# Substitutions in a nanobody against a Rhizobium DUF1488 protein

Our target was a DUF1488 domain-containing protein from Rhizobium.

Target sequence: MSLKFVTAFLRSSGENAMIILEEAGCNQIAVVDKQALLDVASPPRADETRLQENIELFCDIVRAKHCVKDIASDGRIHISAGDVSKWKSDPGHRH

Starting nanobody, numbered sequentially along the chain: QLQLVESGGGLVQAGGSLRLSCTASGSTGNMGWFRQGPGKEREFVAVIRWDGSTMYYVDSVKGRFTISRDNAKNTLYLQMNSLKSEDTAVYYCAASEMTPELVPRYWGKGTRVTVSS

Structure prediction before any mutation:
């Protein structure tokens, strides 16, 4: 069973985004840092449009990290610019 | 252009109930409620699909809160029962365009809910 997308939004500070997913009625929260939003596409932007346009990519990263239990002590999955870079450099993740 | 106006907030004792409403100026896609408590980040509360067929809730409100919508009136509701002090927040209505997921494009200005013990 995989995590199902529920919603995503920029934090009120505008610096990070949050993604809410669920599996079997339990929520999983992910946090996309600002640099990940800037790096995921060109030109660098960290707005809600950038988040929406790349939501599938971020959710795929969340599912991969969830699968290997790469979950922070706060119970959240964090997506860094490094995670985006690694994902994009993997030949199996072309697009 | 699309405007969302929340109402129904106020002061209520713990264990009490409130019903929030959000009126949209036109047709919307998926809609939801979010909240921000004092000194806290905004958090997800509940979302409902454009046709009312599917609802999702944050774990902390399951069984206590009910989201619903009346598309003839362009209105979203949140029935909040068994309120706790932890539910104190400004509650925001949010809406997407016509997408299968809620990534909010429009936000209301919020309505304040205070739960006293």
């Amino acid at each position: 069973m995989s995590l199902k997308f529920v919603t995503a939004f920029l934090r009120s500070s505008g610096e990070n985004a949050m993604i809410i997913l669920e599996e079997a009625g339990c929520n999983q929260i992910a946090v996309v840092d600002k640099q990940a939003l800037l790096d995921v596409a060109s030109p660098p932007r960290a707005d809600e449009t950038r988040l929406q346009e790349n939501i599938e990519l971020f959710c795929d990263i969340v599912r991969a990290k969830h699968c290997v239990k790469d979950i922070a002590s706060d119970g959240r999955i964090h997506i860094s610019a490094g995670d985006v870079s690694k994902w994009k450099s993997d030949p199996g993740h072309r697009h | 252009q699309l405007q969302l106006v929340e109402s129904g907030g106020g002061l209520v004792q713990a264990g009490g109930s409130l019903r929030l409403s959000c009126t949209a100026s036109g047709s919307t896609g998926n809609m939801g409620w979010f909240r921000q408590g004092p000194g806290k980040e905004r958090e997800f509360v509940a979302v409902i699909r454009w046709d009312g067929s599917t609802m999702y809730y944050v774990d902390s409100v399951k069984g206590r809160f009910t989201i619903s919508r009346d598309n003839a009136k362009n209105t979203l509701y949140l029935q909040m029962n068994s309120l706790k002090s932890e539910d104190t927040a400004v509650y925001y209505c949010a809406a997407s365009e016509m997408t299968p997921e809620l990534v909010p494009r429009y936000w209301g200005k919020g309505t304040r809910v205070t739960v006293s013990s």

Nothing here was measured experimentally; all structures and binding effects were computational predictions.

## 1. Y56L

The Y56L variant, modelled with the target, was seemingly a weaker binder than the start, which remained the current lead. Just beyond the binder's CDR2 loop, Y56 had hydrogen-bonded to target K4 and rested against K4, V6 and E22. With leucine, the complex could not be modelled reliably, so we could only infer that this strand surface suited an aromatic ring.

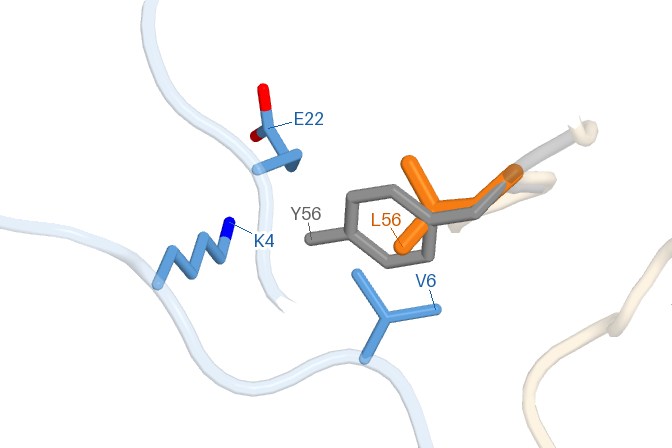
Y56L laid onto the earlier pose, with the old side chain in gray, the new one in orange, and target K4, V6 and E22 in blue. These views use one predicted model apiece and draw its polar contacts as dashes; only those that persist from model to model count as bonds in the text.

## 2. P104K

Over in CDR3, P104K was predicted to make the nanobody bind worse, and was dropped. The proline had only grazed target T7, A8, F9 and E48. The lysine design had no dependable placement on the target, leaving no new contacts to inspect. Perhaps a long, flexible side chain was hard to accommodate here.

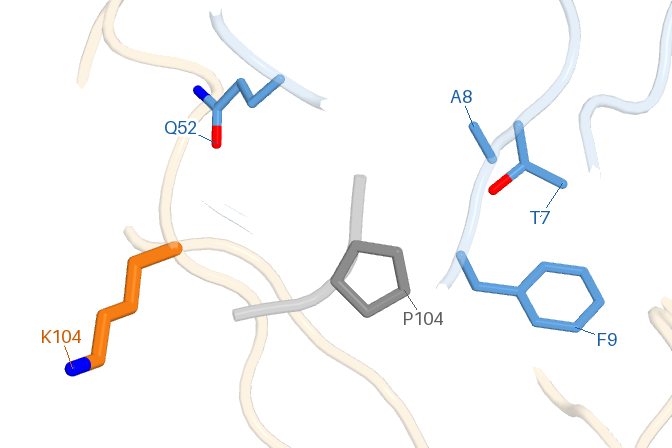
P104K laid onto the earlier pose, beside target T7, A8, F9 and Q52.

## 3. R49K

R49K, in CDR2, likely gave a far better binder, and this design became the current lead. Neither arginine nor lysine touched the target consistently, so direct contacts did not explain it. Elsewhere, binder F44 met target F9, binder R105 hydrogen-bonded to target T49, and the backbone of binder L102 switched its hydrogen bond from target T7 to Q52. Lysine's smaller charged tip may have let the nanobody settle differently.

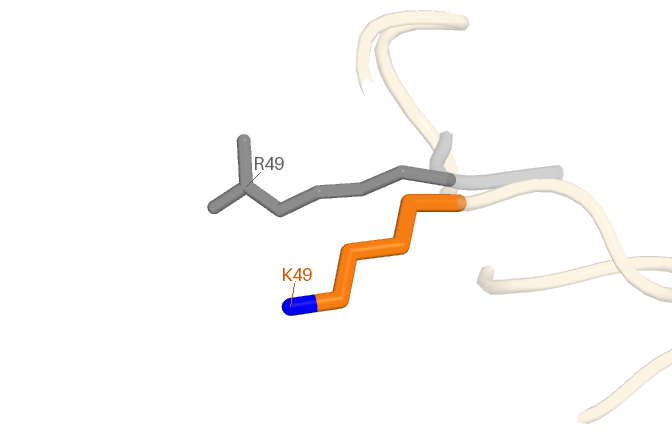
R49K, with no target residue near enough to draw.

## 4. L102E

In the modelled complex, L102E seemed to bind no differently from the current lead, so leucine stayed. Both versions of this CDR3 residue lay against target F5 and made a backbone hydrogen bond to Q52. Binder E41 gained a hydrogen bond to target S12, while binder F34 and V103 lost their packing against target T7 and A8, respectively. Those changes may have balanced out.

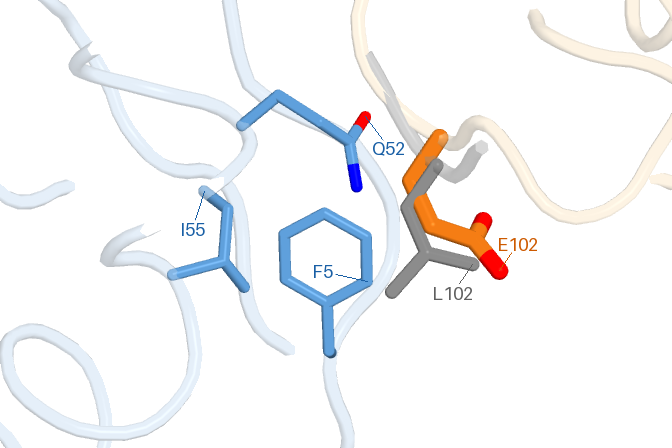
L102E beside target F5, Q52 and I55.

## 5. G52D

Back in CDR2, G52D improved predicted binding and joined R49K in the current lead. Position 52 had no persistent target contact before or after. However, nearby binder K49 now lay against target V6 and hydrogen-bonded to its backbone. Aspartate allows fewer backbone shapes than glycine, so one reading was that it steadied the loop and helped position the lysine.

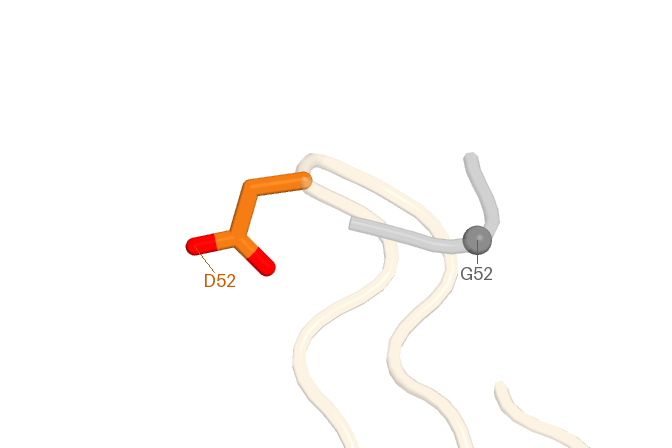
G52D, with the old binder laid onto the new pose and no target residue close enough to show.

## 6. P104T

P104T left the binder likely on par with the current lead, and was not carried forward. Where proline had brushed target T7, A8 and E48, threonine hydrogen-bonded to T7 and paired backbone to backbone with A8. Possibly offsetting this, binder Q36 lost its hydrogen bond to target S12, and binder R42 and F44 lost their packing against target F9.

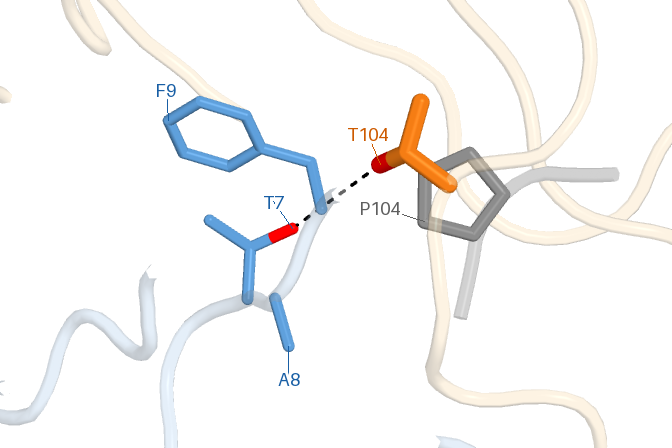
P104T alongside target T7, A8 and F9.

## 7. P104Q

The P104Q variant, as modelled, appeared to be a far weaker binder, so proline remained. Glutamine replaced proline's light contacts with the same hydrogen bonds to target T7 and A8 that threonine had made. Those bonds therefore could not explain the result. The longer side chain may have been more costly to fit and hold still.

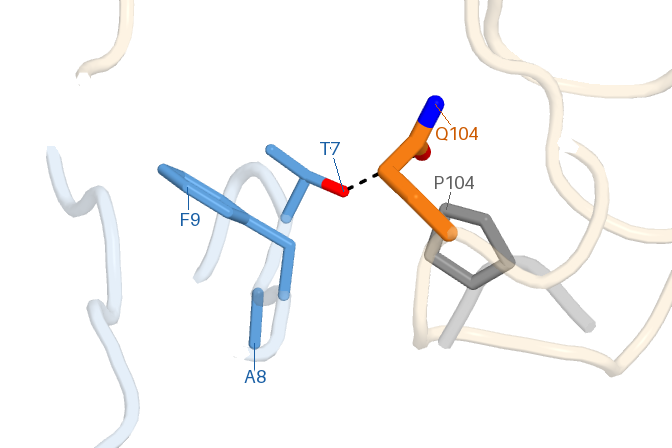
P104Q alongside target T7, A8 and F9.

## 8. R105H

One residue along, R105H made the nanobody bind worse in the prediction, and arginine was retained. It had skimmed E48 and T49 on the target helix; histidine skimmed those and Q52. Meanwhile, binder K49 stopped packing against target V6. Such faint contacts told us little, though histidine, shorter and mostly neutral, may have complemented the target's acidic E48 less well.

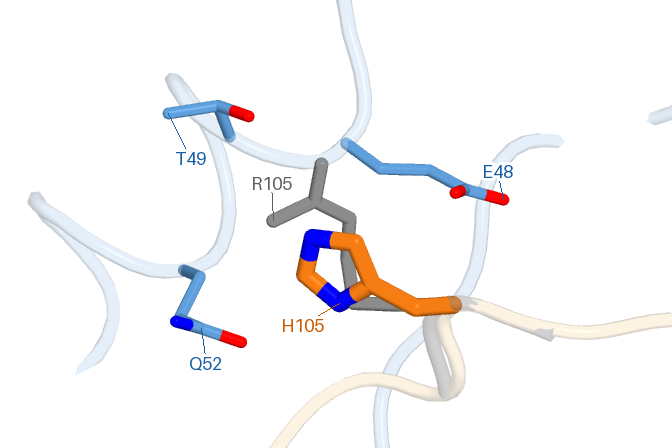
R105H near target E48, T49 and Q52.

## 9. L102E with D52 present

L102E, now in a binder carrying G52D, was likely an improvement in binding and became part of the current lead. Leucine had leaned on target F5; glutamate kept that contact, reached I55 and made a backbone hydrogen bond to Q52. Binder P104 also settled against target F9, although binder K49 lost its packing with target V6, and binder W107 let go of target F9 and E48.

Glutamate can pack through its carbon stem while leaving its charge exposed to water, which may have suited this site. The same substitution had been neutral in design 4, so its value depended on the surrounding sequence.

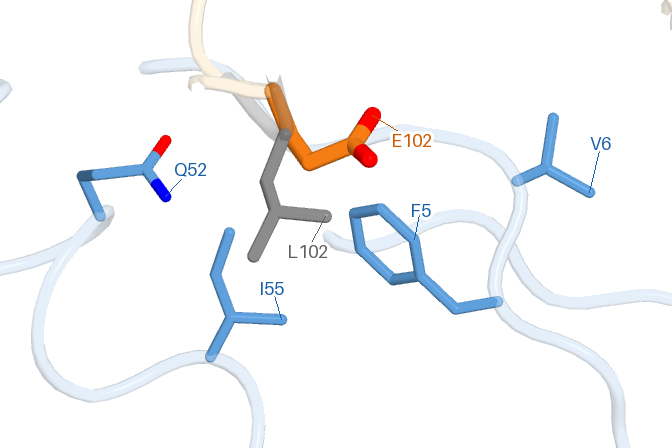
L102E with target F5, V6, Q52 and I55.

## 10. P104W

Modelled in the complex, P104W looked like a much weaker binder and was set aside. Tryptophan preserved proline's contact with target F9 and added hydrogen bonds to T7 and the A8 backbone. The backbone of binder R42 also bonded to target S12. But binder E101, E102 and V103 lost their packing against target Q52, I55 and A8, respectively. The bulky ring plausibly displaced its neighbours in the loop.

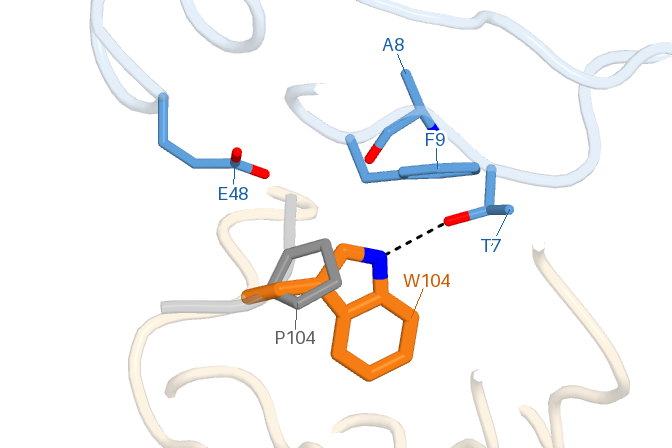
P104W among target T7, A8, F9 and E48.

## 11. Y56F

Y56F made no appreciable difference to computed binding, and the current lead kept tyrosine. Both rings covered target K4, V6 and E22, and by this stage tyrosine no longer made its original hydrogen bond to K4. Taken with Y56L, this suggested that the aromatic ring mattered and the hydroxyl was dispensable.

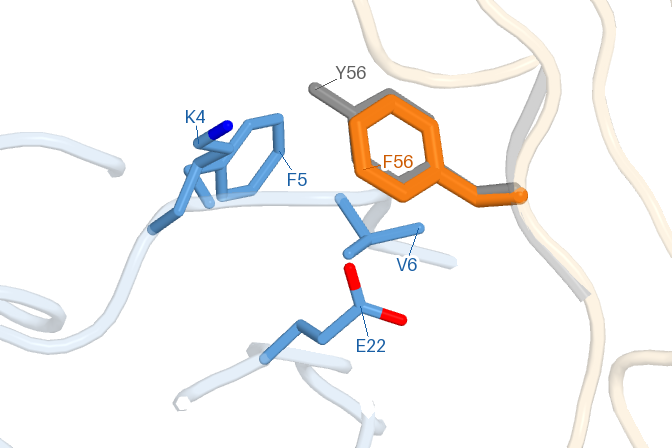
Y56F beside target K4, F5, V6 and E22.

## 12. V103L

With V103L, we likely had a poorer binder than the current lead, so valine stayed. It had nestled between target strand residue A8 and helix residues E48, L51 and Q52, with a backbone hydrogen bond to Q52. Leucine kept most of this but traded target E48 for F5. Binder E102 lost its packing with target F5 and I55, as did binder Y56 with target K4. The extra carbon may have crowded the site.

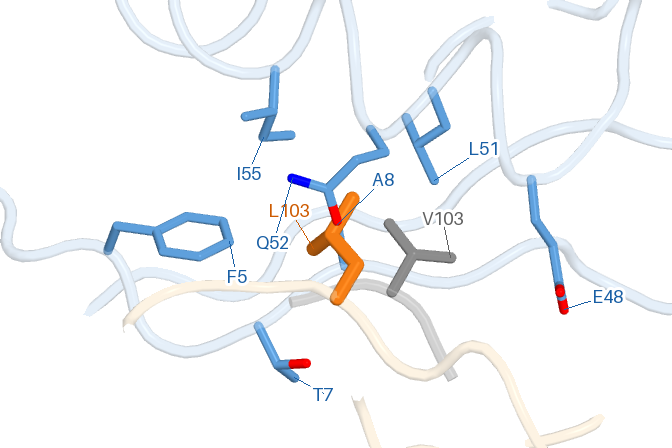
V103L surrounded by target F5, T7, A8, E48, L51, Q52 and I55.

## 13. K49R

The K49R variant, restoring the starting residue, seemed a weaker binder in the model and was not kept. Lysine's hydrogen bond to the target V6 backbone disappeared, and arginine sat close to the positive charge of target K4. Binder V103 gained contact with target I55, and binder W107 replaced P104 against target F9. Charge repulsion and the missing bond offered a reasonable explanation, consistent with the preference in design 3.

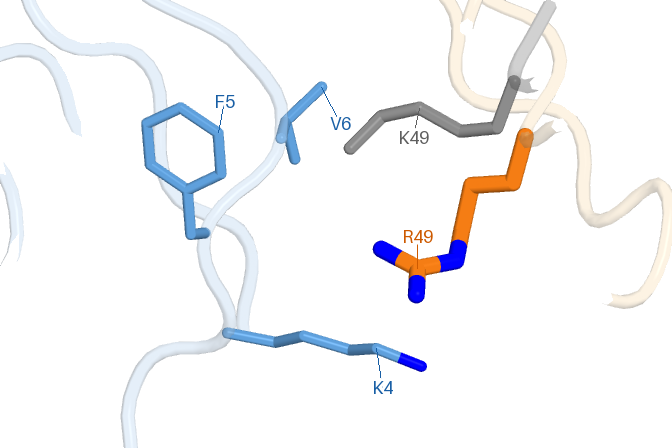
K49R near target K4, F5 and V6.

## 14. K49F

K49F lowered the expected binding strength, leaving the current lead unchanged. Phenylalanine rested on target V6, but its ring could not hydrogen-bond to that backbone as lysine had. Binder F34 and W107 gained contacts, while binder Y56, D59 and E102 lost packing against target K4, C26 and I55, respectively. Hydrophobic contact was apparently no replacement for lysine's amino group.

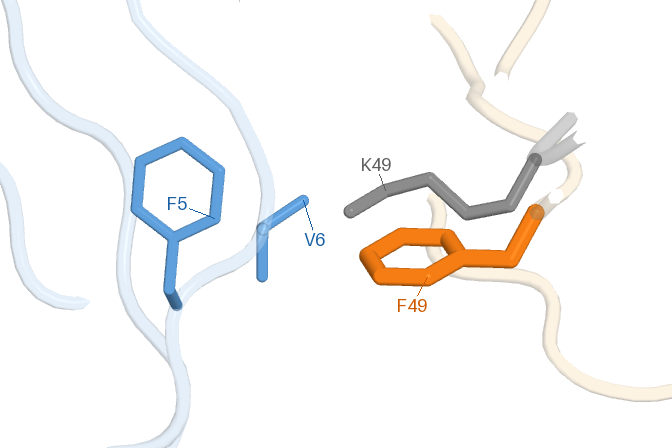
K49F next to target F5 and V6.

## 15. V103T

V103T likely produced a poorer binder than the current lead, and was passed over. Threonine resembles valine in shape but exchanges a methyl for a hydroxyl. It kept contact with target A8, reached I55 and added a side-chain hydrogen bond to Q52, yet gave up valine's packing against E48, L51 and Q52. Binder E102 and P104 also lost contacts, while F34 and W107 gained some. The added bond seemingly did not repay the lost nonpolar fit.

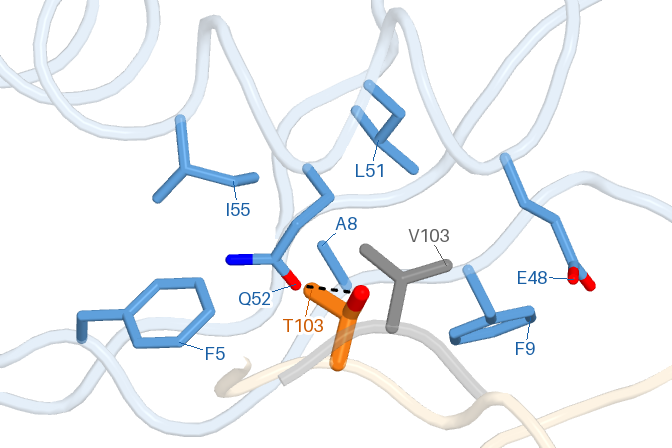
V103T among target F5, A8, F9, E48, L51, Q52 and I55.

## 16. V103S

The modelled V103S design appeared to bind more weakly, and valine again stayed. Serine touched target A8 and hydrogen-bonded to Q52 through both backbone and side chain, but lost valine's packing against the helix. Binder W107 regained target F9 and E48, while binder Y56 and E102 slipped off target K4 and I55, respectively. As with threonine, a polar group seemed a poor exchange for filling this space.

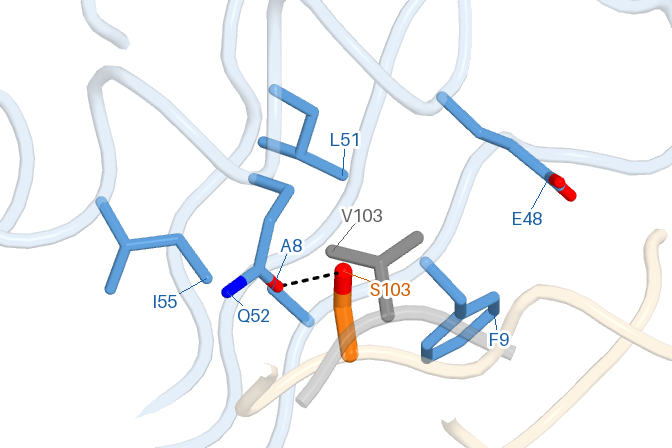
V103S with target A8, F9, E48, L51, Q52 and I55.

## What this target wanted from a binder

The best overall was design 9, carrying R49K, G52D and L102E. Its interface was modelled with confidence, and it was predicted to bind far better than the start.

Final sequence: QLQLVESGGGLVQAGGSLRLSCTASGSTGNMGWFRQGPGKEREFVAVIKWDDSTMYYVDSVKGRFTISRDNAKNTLYLQMNSLKSEDTAVYYCAASEMTPEEVPRYWGKGTRVTVSS

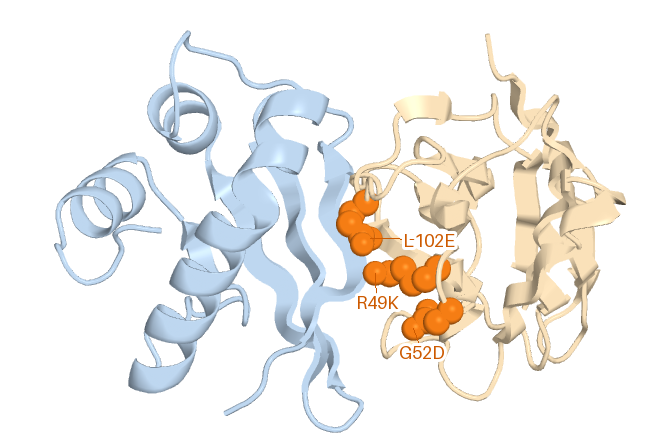
The whole final complex, with the target in pale blue, the binder in pale orange, and side chains that differ from the start as orange spheres.

So what did the predictions favor? Along the target's strands, they favored an aromatic ring at binder position 56, tyrosine or phenylalanine, and lysine at 49 to reach the target V6 backbone. Aspartate at binder position 52 apparently helped indirectly. Binder F34 and F44 supplied further aromatic packing around target F9, binder D59 hydrogen-bonded to target N27, and binder K62 formed a salt bridge with target E22, although those positions were never varied.

Where the target's strand met its helix, the predictions favored a closely fitted CDR3: valine at 103, a compact proline or threonine at 104, arginine over histidine at 105, and glutamate at 102 once D52 was present.

They argued against leucine at binder position 56, arginine or phenylalanine at 49, larger or polar replacements at 103, and long or bulky side chains at 104. At those last two positions, extra hydrogen bonds never improved predicted binding, and the fit of the side chain seemed to matter more.